The target is a DUF6911 family protein from Ralstonia pseudosolanacearum.

Target sequence: MKVTFGGYVIGSNEARNKLPLVINPSSEEISKRVFAVSGGVGVLAMRPDPAPEFGPLELTLYAEGGRFLLLLTEISEDGECNVRTLTNEDAASDFVSILGEMYPAKAVTSNSILVCSVFVEFSKVGDVSSGLMN

Starting minibinder sequence: LPNPRQLVLLRVRFPDGRQRRVLAKRDPDSPPGARSTITFDRKGLTADDVREILDAARRALFSN

Modelled complex:
């Protein structure tokens, strides 16, 4: 299976600094990019290539201020699209701001190691465990 | 005090004049997270078009 890995970081002048697209990134390349956005603001996106008719279409990280939102978008066989998020029952039942939008805290993590492991799994399997993202 | 909406209806317009009505819903029965269901007519859309619709739906659901 082939995946592409891209995104951008937001610099001190608010410019979007595009990251070069990497095909089938190593775990080290994934880690490097997650850490690059963990210190600031950025977006990372991993996509299967070619895009499948059904199943996961994109895993996207939105990062700001040490907080990480992972979204997995997928096409179900019935034609509906679903967006899955992390499931963190231990987080508060409140909302947090990421890139100007408010998300349930239960969908957000500060654990960059977890974020790396989710991208690594997606890069190898083309999906993420339903126990982790739902 | 939640900002995110539970149900949004939006119209996505592409540069070539195509349009899609998009229904975006946060699933109240999901596990503790923010699972969403996005419904629209996919006929004639590329994967990139679908991704664009999904991104617009996300912004609509979670904007303040």

All structures and binding effects here are computed rather than measured, and reflect how a structure prediction model judges each interface.

## Round 1: R35F

R35F is predicted to diminish binding sharply relative to the starting design. The binder's Arg35 sits in a loop against target Asn134 and close to target Arg84. Removing a positive charge near another looks reasonable, but with phenylalanine the model cannot place the binder reliably. This polar spot may need a flexible, hydrophilic side chain more than it needs relief from repulsion.

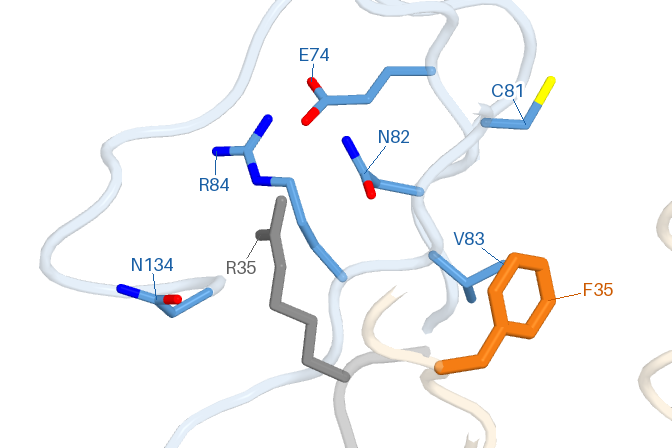
R35F laid onto the earlier pose, with the old side chain gray, the new one orange and target residues, including Arg84 and Asn134, blue. The close-ups each come from a single predicted structure, whose polar contacts are dashed; the discussion ignores those that don't recur across predictions.

## Round 2: V50W

With V50W, the design is far less likely to bind, by the model. Val50 on the binder's helix rests against target Leu57, a modest hydrophobic contact. The tryptophan variant has no dependable docking position, so the cause is a guess, but the large ring may keep the helix from seating.

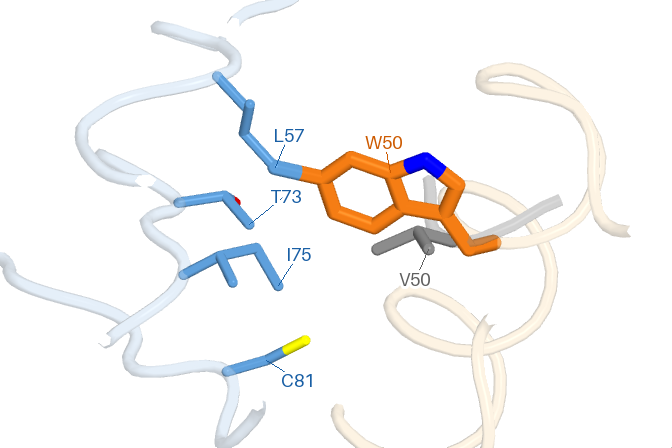
V50W with target Leu57, Thr73, Ile75 and Cys81.

## Round 3: I38E

I38E badly underperforms the starting design in silico. Ile38, on the binder's third strand, pairs with target Cys81 through a backbone hydrogen bond. Glutamate could make the same bond in principle, yet the binding mode becomes uncertain. It is less suited to strands than isoleucine and costly to shield from water, and either could disturb the pairing.

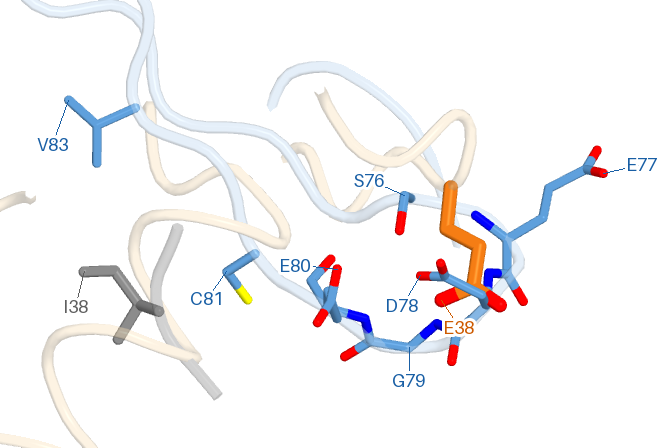
I38E laid onto the earlier pose, near target Glu80, Cys81 and Val83.

## Round 4: P2L/A34S/A56L

Together, P2L/A34S/A56L bring a large predicted loss of binding. In the binder's loops, Pro2 contacts target Phe95 and Ala34 contacts target Pro104, while Ala56 on its helix has no consistent partner. The variant gives no trustworthy complex to inspect, and the loss cannot be assigned to any one mutation.

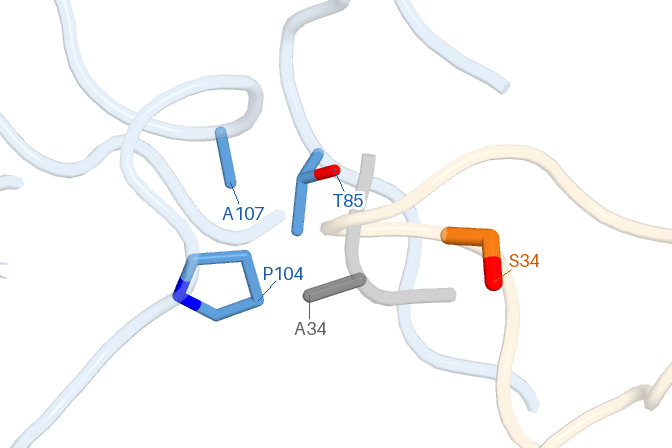
A34S with target Thr85, Pro104 and Ala107.

## Round 5: R26Q

By the model, R26Q makes binding much less likely. Arg26, on the binder's second strand, only grazes target Pro104, and glutamine has no lasting contact. Other positions shift: binder Ala34 trades target Pro104 for a backbone hydrogen bond with Thr85, and binder Arg35 moves from target Asn134 to Arg84. Arg26 may help position that loop, since its own contact hardly explains so large a drop.

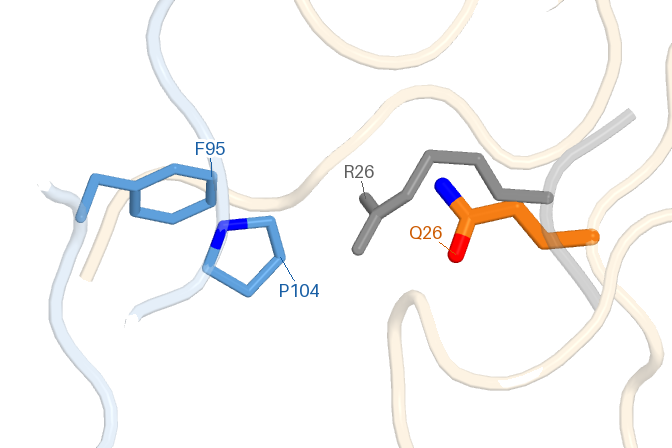
R26Q with target Phe95 and Pro104.

## Round 6: L54E

L54E underperforms by a wide margin in silico. Leu54 on the binder's helix lies against target Thr73 and Cys81, and with glutamate no convincing bound arrangement emerges. A likely reason is the cost of putting a carboxylate in a sheltered spot where neither partner can offset its charge.

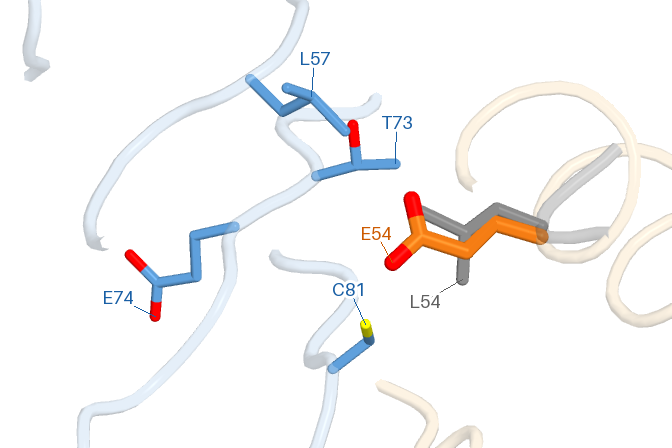
L54E laid onto the earlier pose, near target Leu57, Thr73 and Cys81.

## Round 7: R58E

The charge reversal R58E is predicted to diminish binding severely. From the binder's helix, Arg58 hydrogen bonds to target Tyr62 and Tyr103, leans on Tyr62 and Leu71, and forms a salt bridge with Glu101. The variant cannot be docked with confidence, probably because glutamate is shorter and would repel Glu101. The starting design remains the best so far.

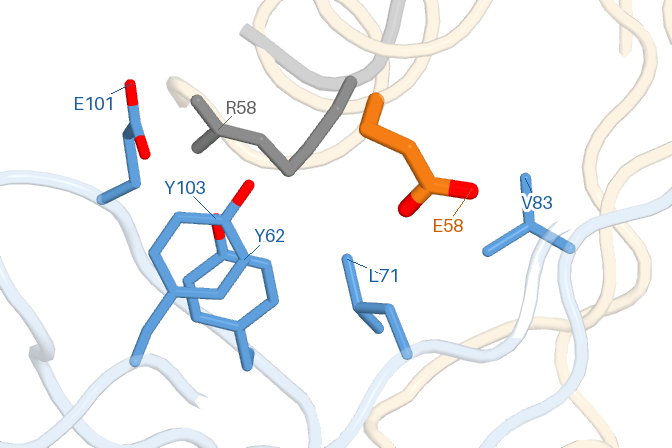
R58E laid onto the earlier pose, among target Tyr62, Leu71, Glu101 and Tyr103.

## Round 8: S36Y

S36Y outperforms the starting design in silico. On the binder's third strand, both serine and tyrosine touch target Val83 and hydrogen bond to it backbone to backbone. The ring plausibly covers more nonpolar surface, and tyrosine is also a good strand former.

Elsewhere, binder Arg59 reaches target Glu101, and binder Arg35 no longer sits close to target Arg84. Binder Val50 loses target Leu57, and binder Arg42 loses its hydrogen bond to target Gly79. S36Y is carried forward.

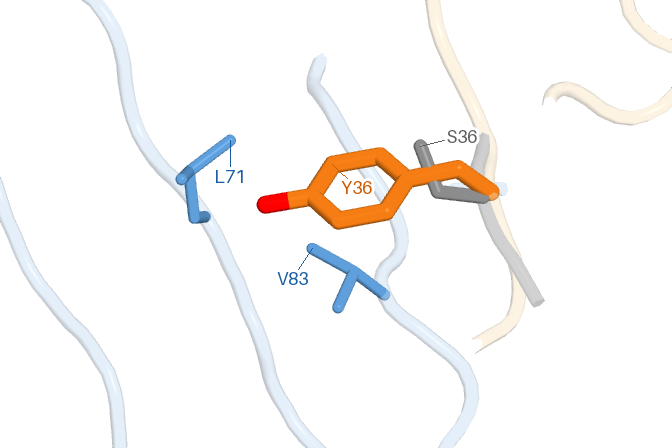
S36Y with target Leu71 and Val83.

## Round 9: R42L

Adding R42L leaves the binder far less likely to bind than the S36Y design, by the model. Arg42, in a binder loop, lies against target Ile75. Leucine would seem a natural partner for isoleucine, but the model finds no reliable placement. Arginine's reach, or its charge near acidic target residues such as Glu53, may matter more than that contact suggests.

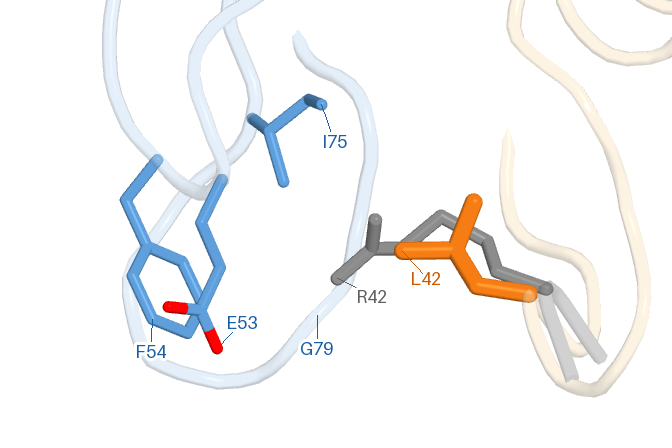
R42L laid onto the earlier pose, near target Glu53, Phe54, Ile75 and Gly79.

## Round 10: P4I

P4I leaves predicted binding essentially unchanged. Pro4, in the binder's N-terminal loop, touches target Phe95, and isoleucine does the same. Either nonpolar side chain apparently serves against the ring, and the best design so far keeps proline.

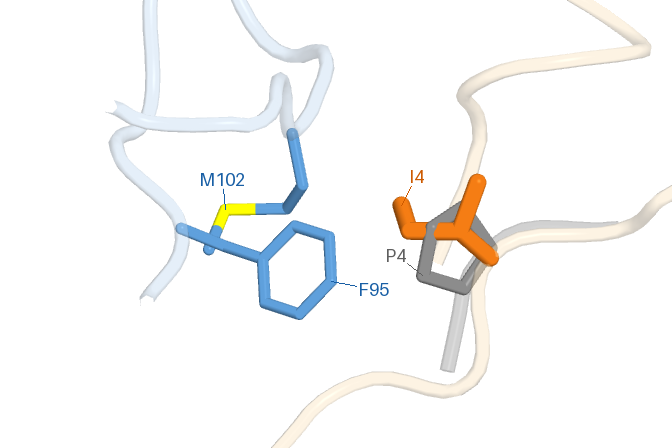
P4I with target Phe95 and Met102.

## Round 11: P4V/R58L/F62A

P4V/R58L/F62A heavily underperforms the best design so far in silico. Binder Val4 still meets target Phe95. On the binder's helix, Ala62 retains phenylalanine's contacts with target Glu101 and Tyr103 and the backbone hydrogen bond to Met102, though it offers much less surface.

Binder Leu58 touches target Val83 but gives up arginine's hydrogen bonds and salt bridge. That makes it the leading suspect, in line with R58E, although this combination does not isolate it.

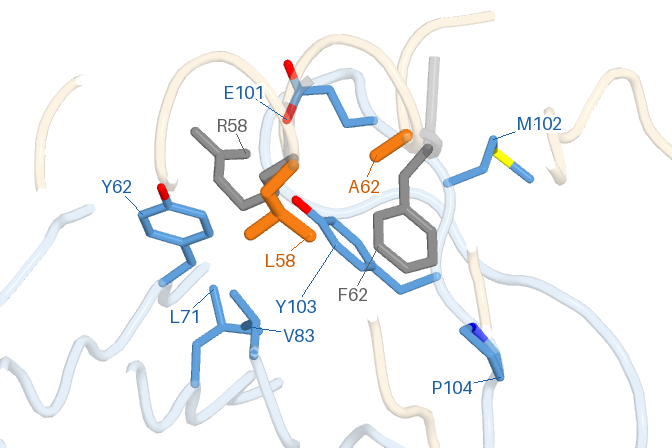
F62A and R58L with target Tyr62, Val83, Glu101, Met102 and Tyr103.

## Round 12: Y36F/I38V/L54A

Y36F/I38V/L54A is predicted to boost binding. On the binder's strand, Phe36 keeps tyrosine's interactions with target Val83, suggesting the hydroxyl is dispensable. Val38 preserves the backbone bond to target Cys81 and now also nestles against it. On the binder's helix, Ala54 only brushes target Thr73, Cys81 and Val83, where leucine sat firmly against the first two.

Binder Asp48 gains a salt bridge with target Arg47, and binder Arg35 gains a hydrogen bond to the backbone of target Asn134. Smaller side chains may let the strand and helix settle differently, but no single mutation can take the credit. All three are carried forward.

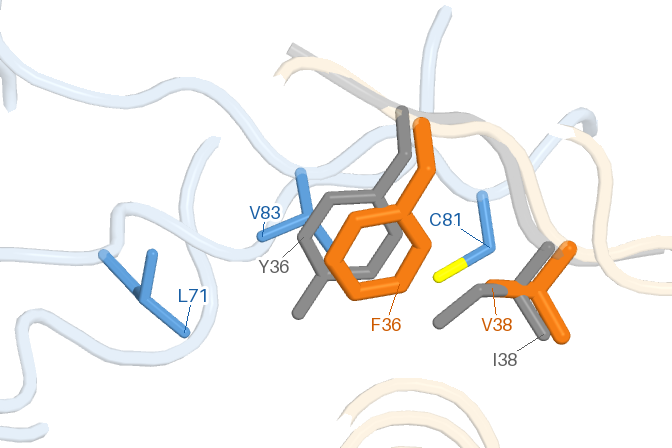
Y36F and I38V with target Leu71, Cys81 and Val83.

## Round 13: P32S

With P32S, binding becomes more likely, by the model. The binder's loop residue Pro32 rests on target Lys106 and Ala107, whereas serine hydrogen bonds to Thr85 and contacts Thr87 and Ala107. Binder Pro31 also picks up target Thr87 and Asn134, and binder Phe62 adds target Pro104. A small polar residue, free of proline's ring constraint, probably lets the loop fit more closely. This becomes the best design so far.

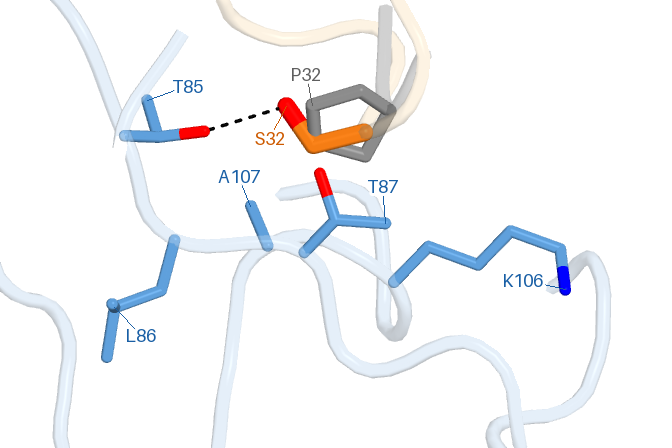
P32S with target Thr85, Thr87, Lys106 and Ala107.

## Round 14: P4M/S32M/G33W

In silico, P4M/S32M/G33W underperforms the round 13 design. Binder Met4 stays on target Phe95. Binder Met32 loses serine's hydrogen bond to target Thr85 and lies against Ser93, Phe95, Pro104 and Lys106 instead. Binder Trp33 finds no stable partner, where glycine lightly touched target Pro104.

The neighboring binder residues Pro31 and Ala34 lose target Asn134 and Pro104, respectively. Added bulk may be displacing the loop, though the individual effects cannot be separated.

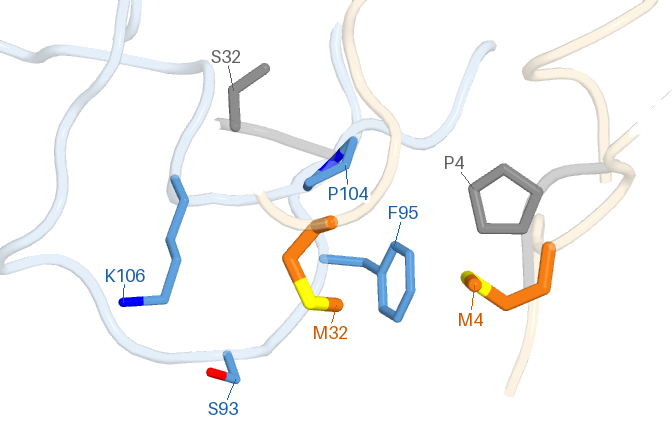
S32M and P4M, with the old binder laid onto the new pose, near target Ser93, Phe95, Pro104 and Lys106.

## Round 15: N3R

N3R performs about as well in silico as the best design so far. Asn3 in the binder's N-terminal loop skims target Phe95, and arginine makes fuller contact. Binder Pro4 gains target Pro104, but binder Pro2 leaves Phe95 and binder Arg59 leaves target Glu101. The gains and losses may simply cancel, and Asn3 stays.

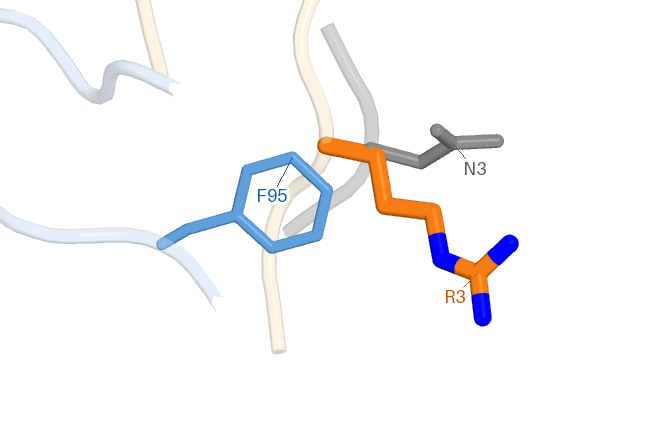
N3R with target Phe95.

## Round 16: P4Y/S32W/A54R

The combination P4Y/S32W/A54R is predicted to diminish binding. Binder Tyr4 maintains the contact with target Phe95. Binder Arg54 reaches further than alanine, forming a salt bridge with target Glu58 and a hydrogen bond to Thr73.

Meanwhile, binder Trp32 exchanges serine's interactions for a contact with target Lys106, and binder Pro31 loses target Thr87 and Asn134. The loop's losses may outweigh the new polar bonds, but A54R is not tested alone, so its own effect is unknown.

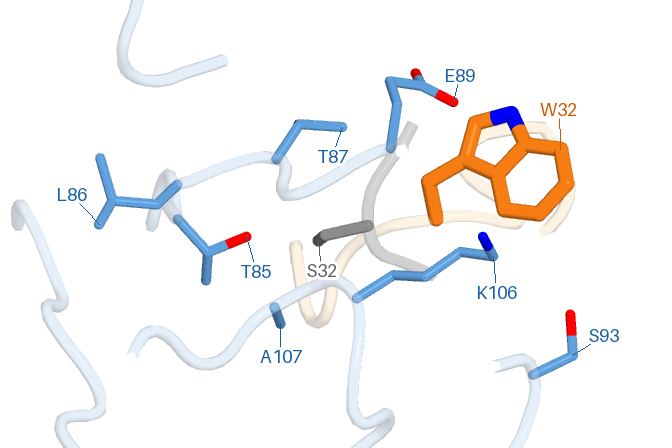
S32W with target Thr85, Thr87, Lys106 and Ala107.

## Round 17: P4A

With P4A, the design is about as likely to bind as before, by the model. Alanine in this binder loop touches target Phe95 just as proline does. Taken with P4I, this suggests that the exact shape at position 4 matters little. Proline is retained.

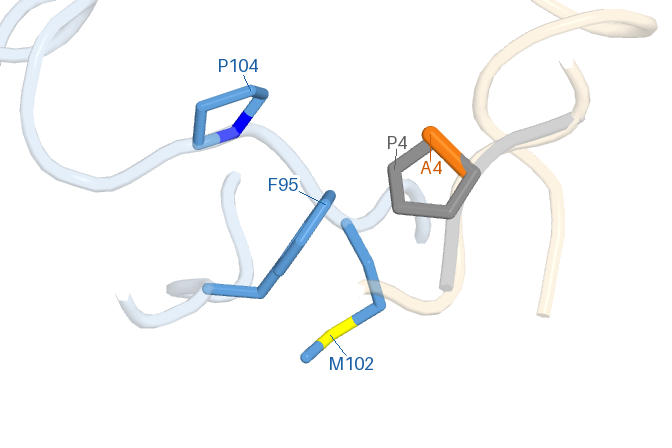
P4A with target Phe95, Met102 and Pro104.

## The overall best design

The best design comes from round 13. It carries P32S/S36F/I38V/L54A relative to the start, which it far outperforms in silico.

Final sequence: LPNPRQLVLLRVRFPDGRQRRVLAKRDPDSPSGARFTVTFDRKGLTADDVREIADAARRALFSN

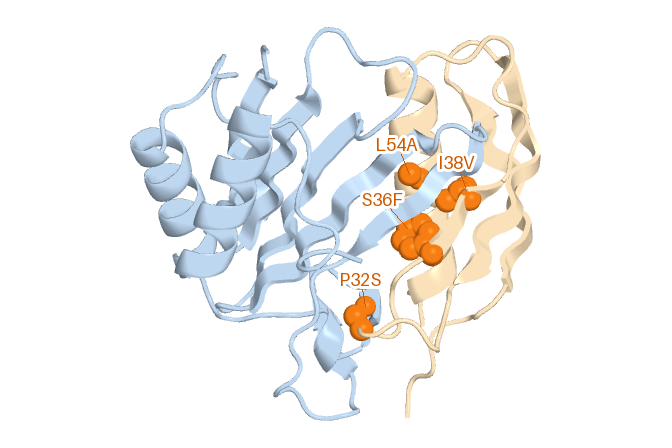
The whole final complex, with the target pale blue, the binder pale orange and the side chains that differ from the start as orange spheres.

## What this target wants from a binder

The predictions favor a binder strand that pairs with the backbone of target Cys81 and Val83, with an aromatic residue at binder position 36 and a branched nonpolar one, valine or isoleucine, at 38. On the binder's helix they favor Arg58, which ties together target Tyr62, Glu101 and Tyr103, while binder Phe62 covers the target stretch from Glu101 to Pro104. Compact nonpolar residues suit binder positions 50 and 54, although alanine at 54 is supported only as part of a combination.

In the binder's loops, the model prefers a small hydrogen-bonding residue at 32, facing target Thr85, and keeping the arginines at 35 and 42. It also favors keeping binder Arg26, despite its minimal contact. Binder positions 3 and 4, beside target Phe95, tolerate the single mutations tried without a predicted gain.

The changes to avoid, by these predictions, are glutamate at binder positions 38, 54 or 58, tryptophan at 50, and hydrophobic replacements for the arginines at 35 and 42. Bulky residues at 32 also look unfavorable, though they appear only alongside other mutations.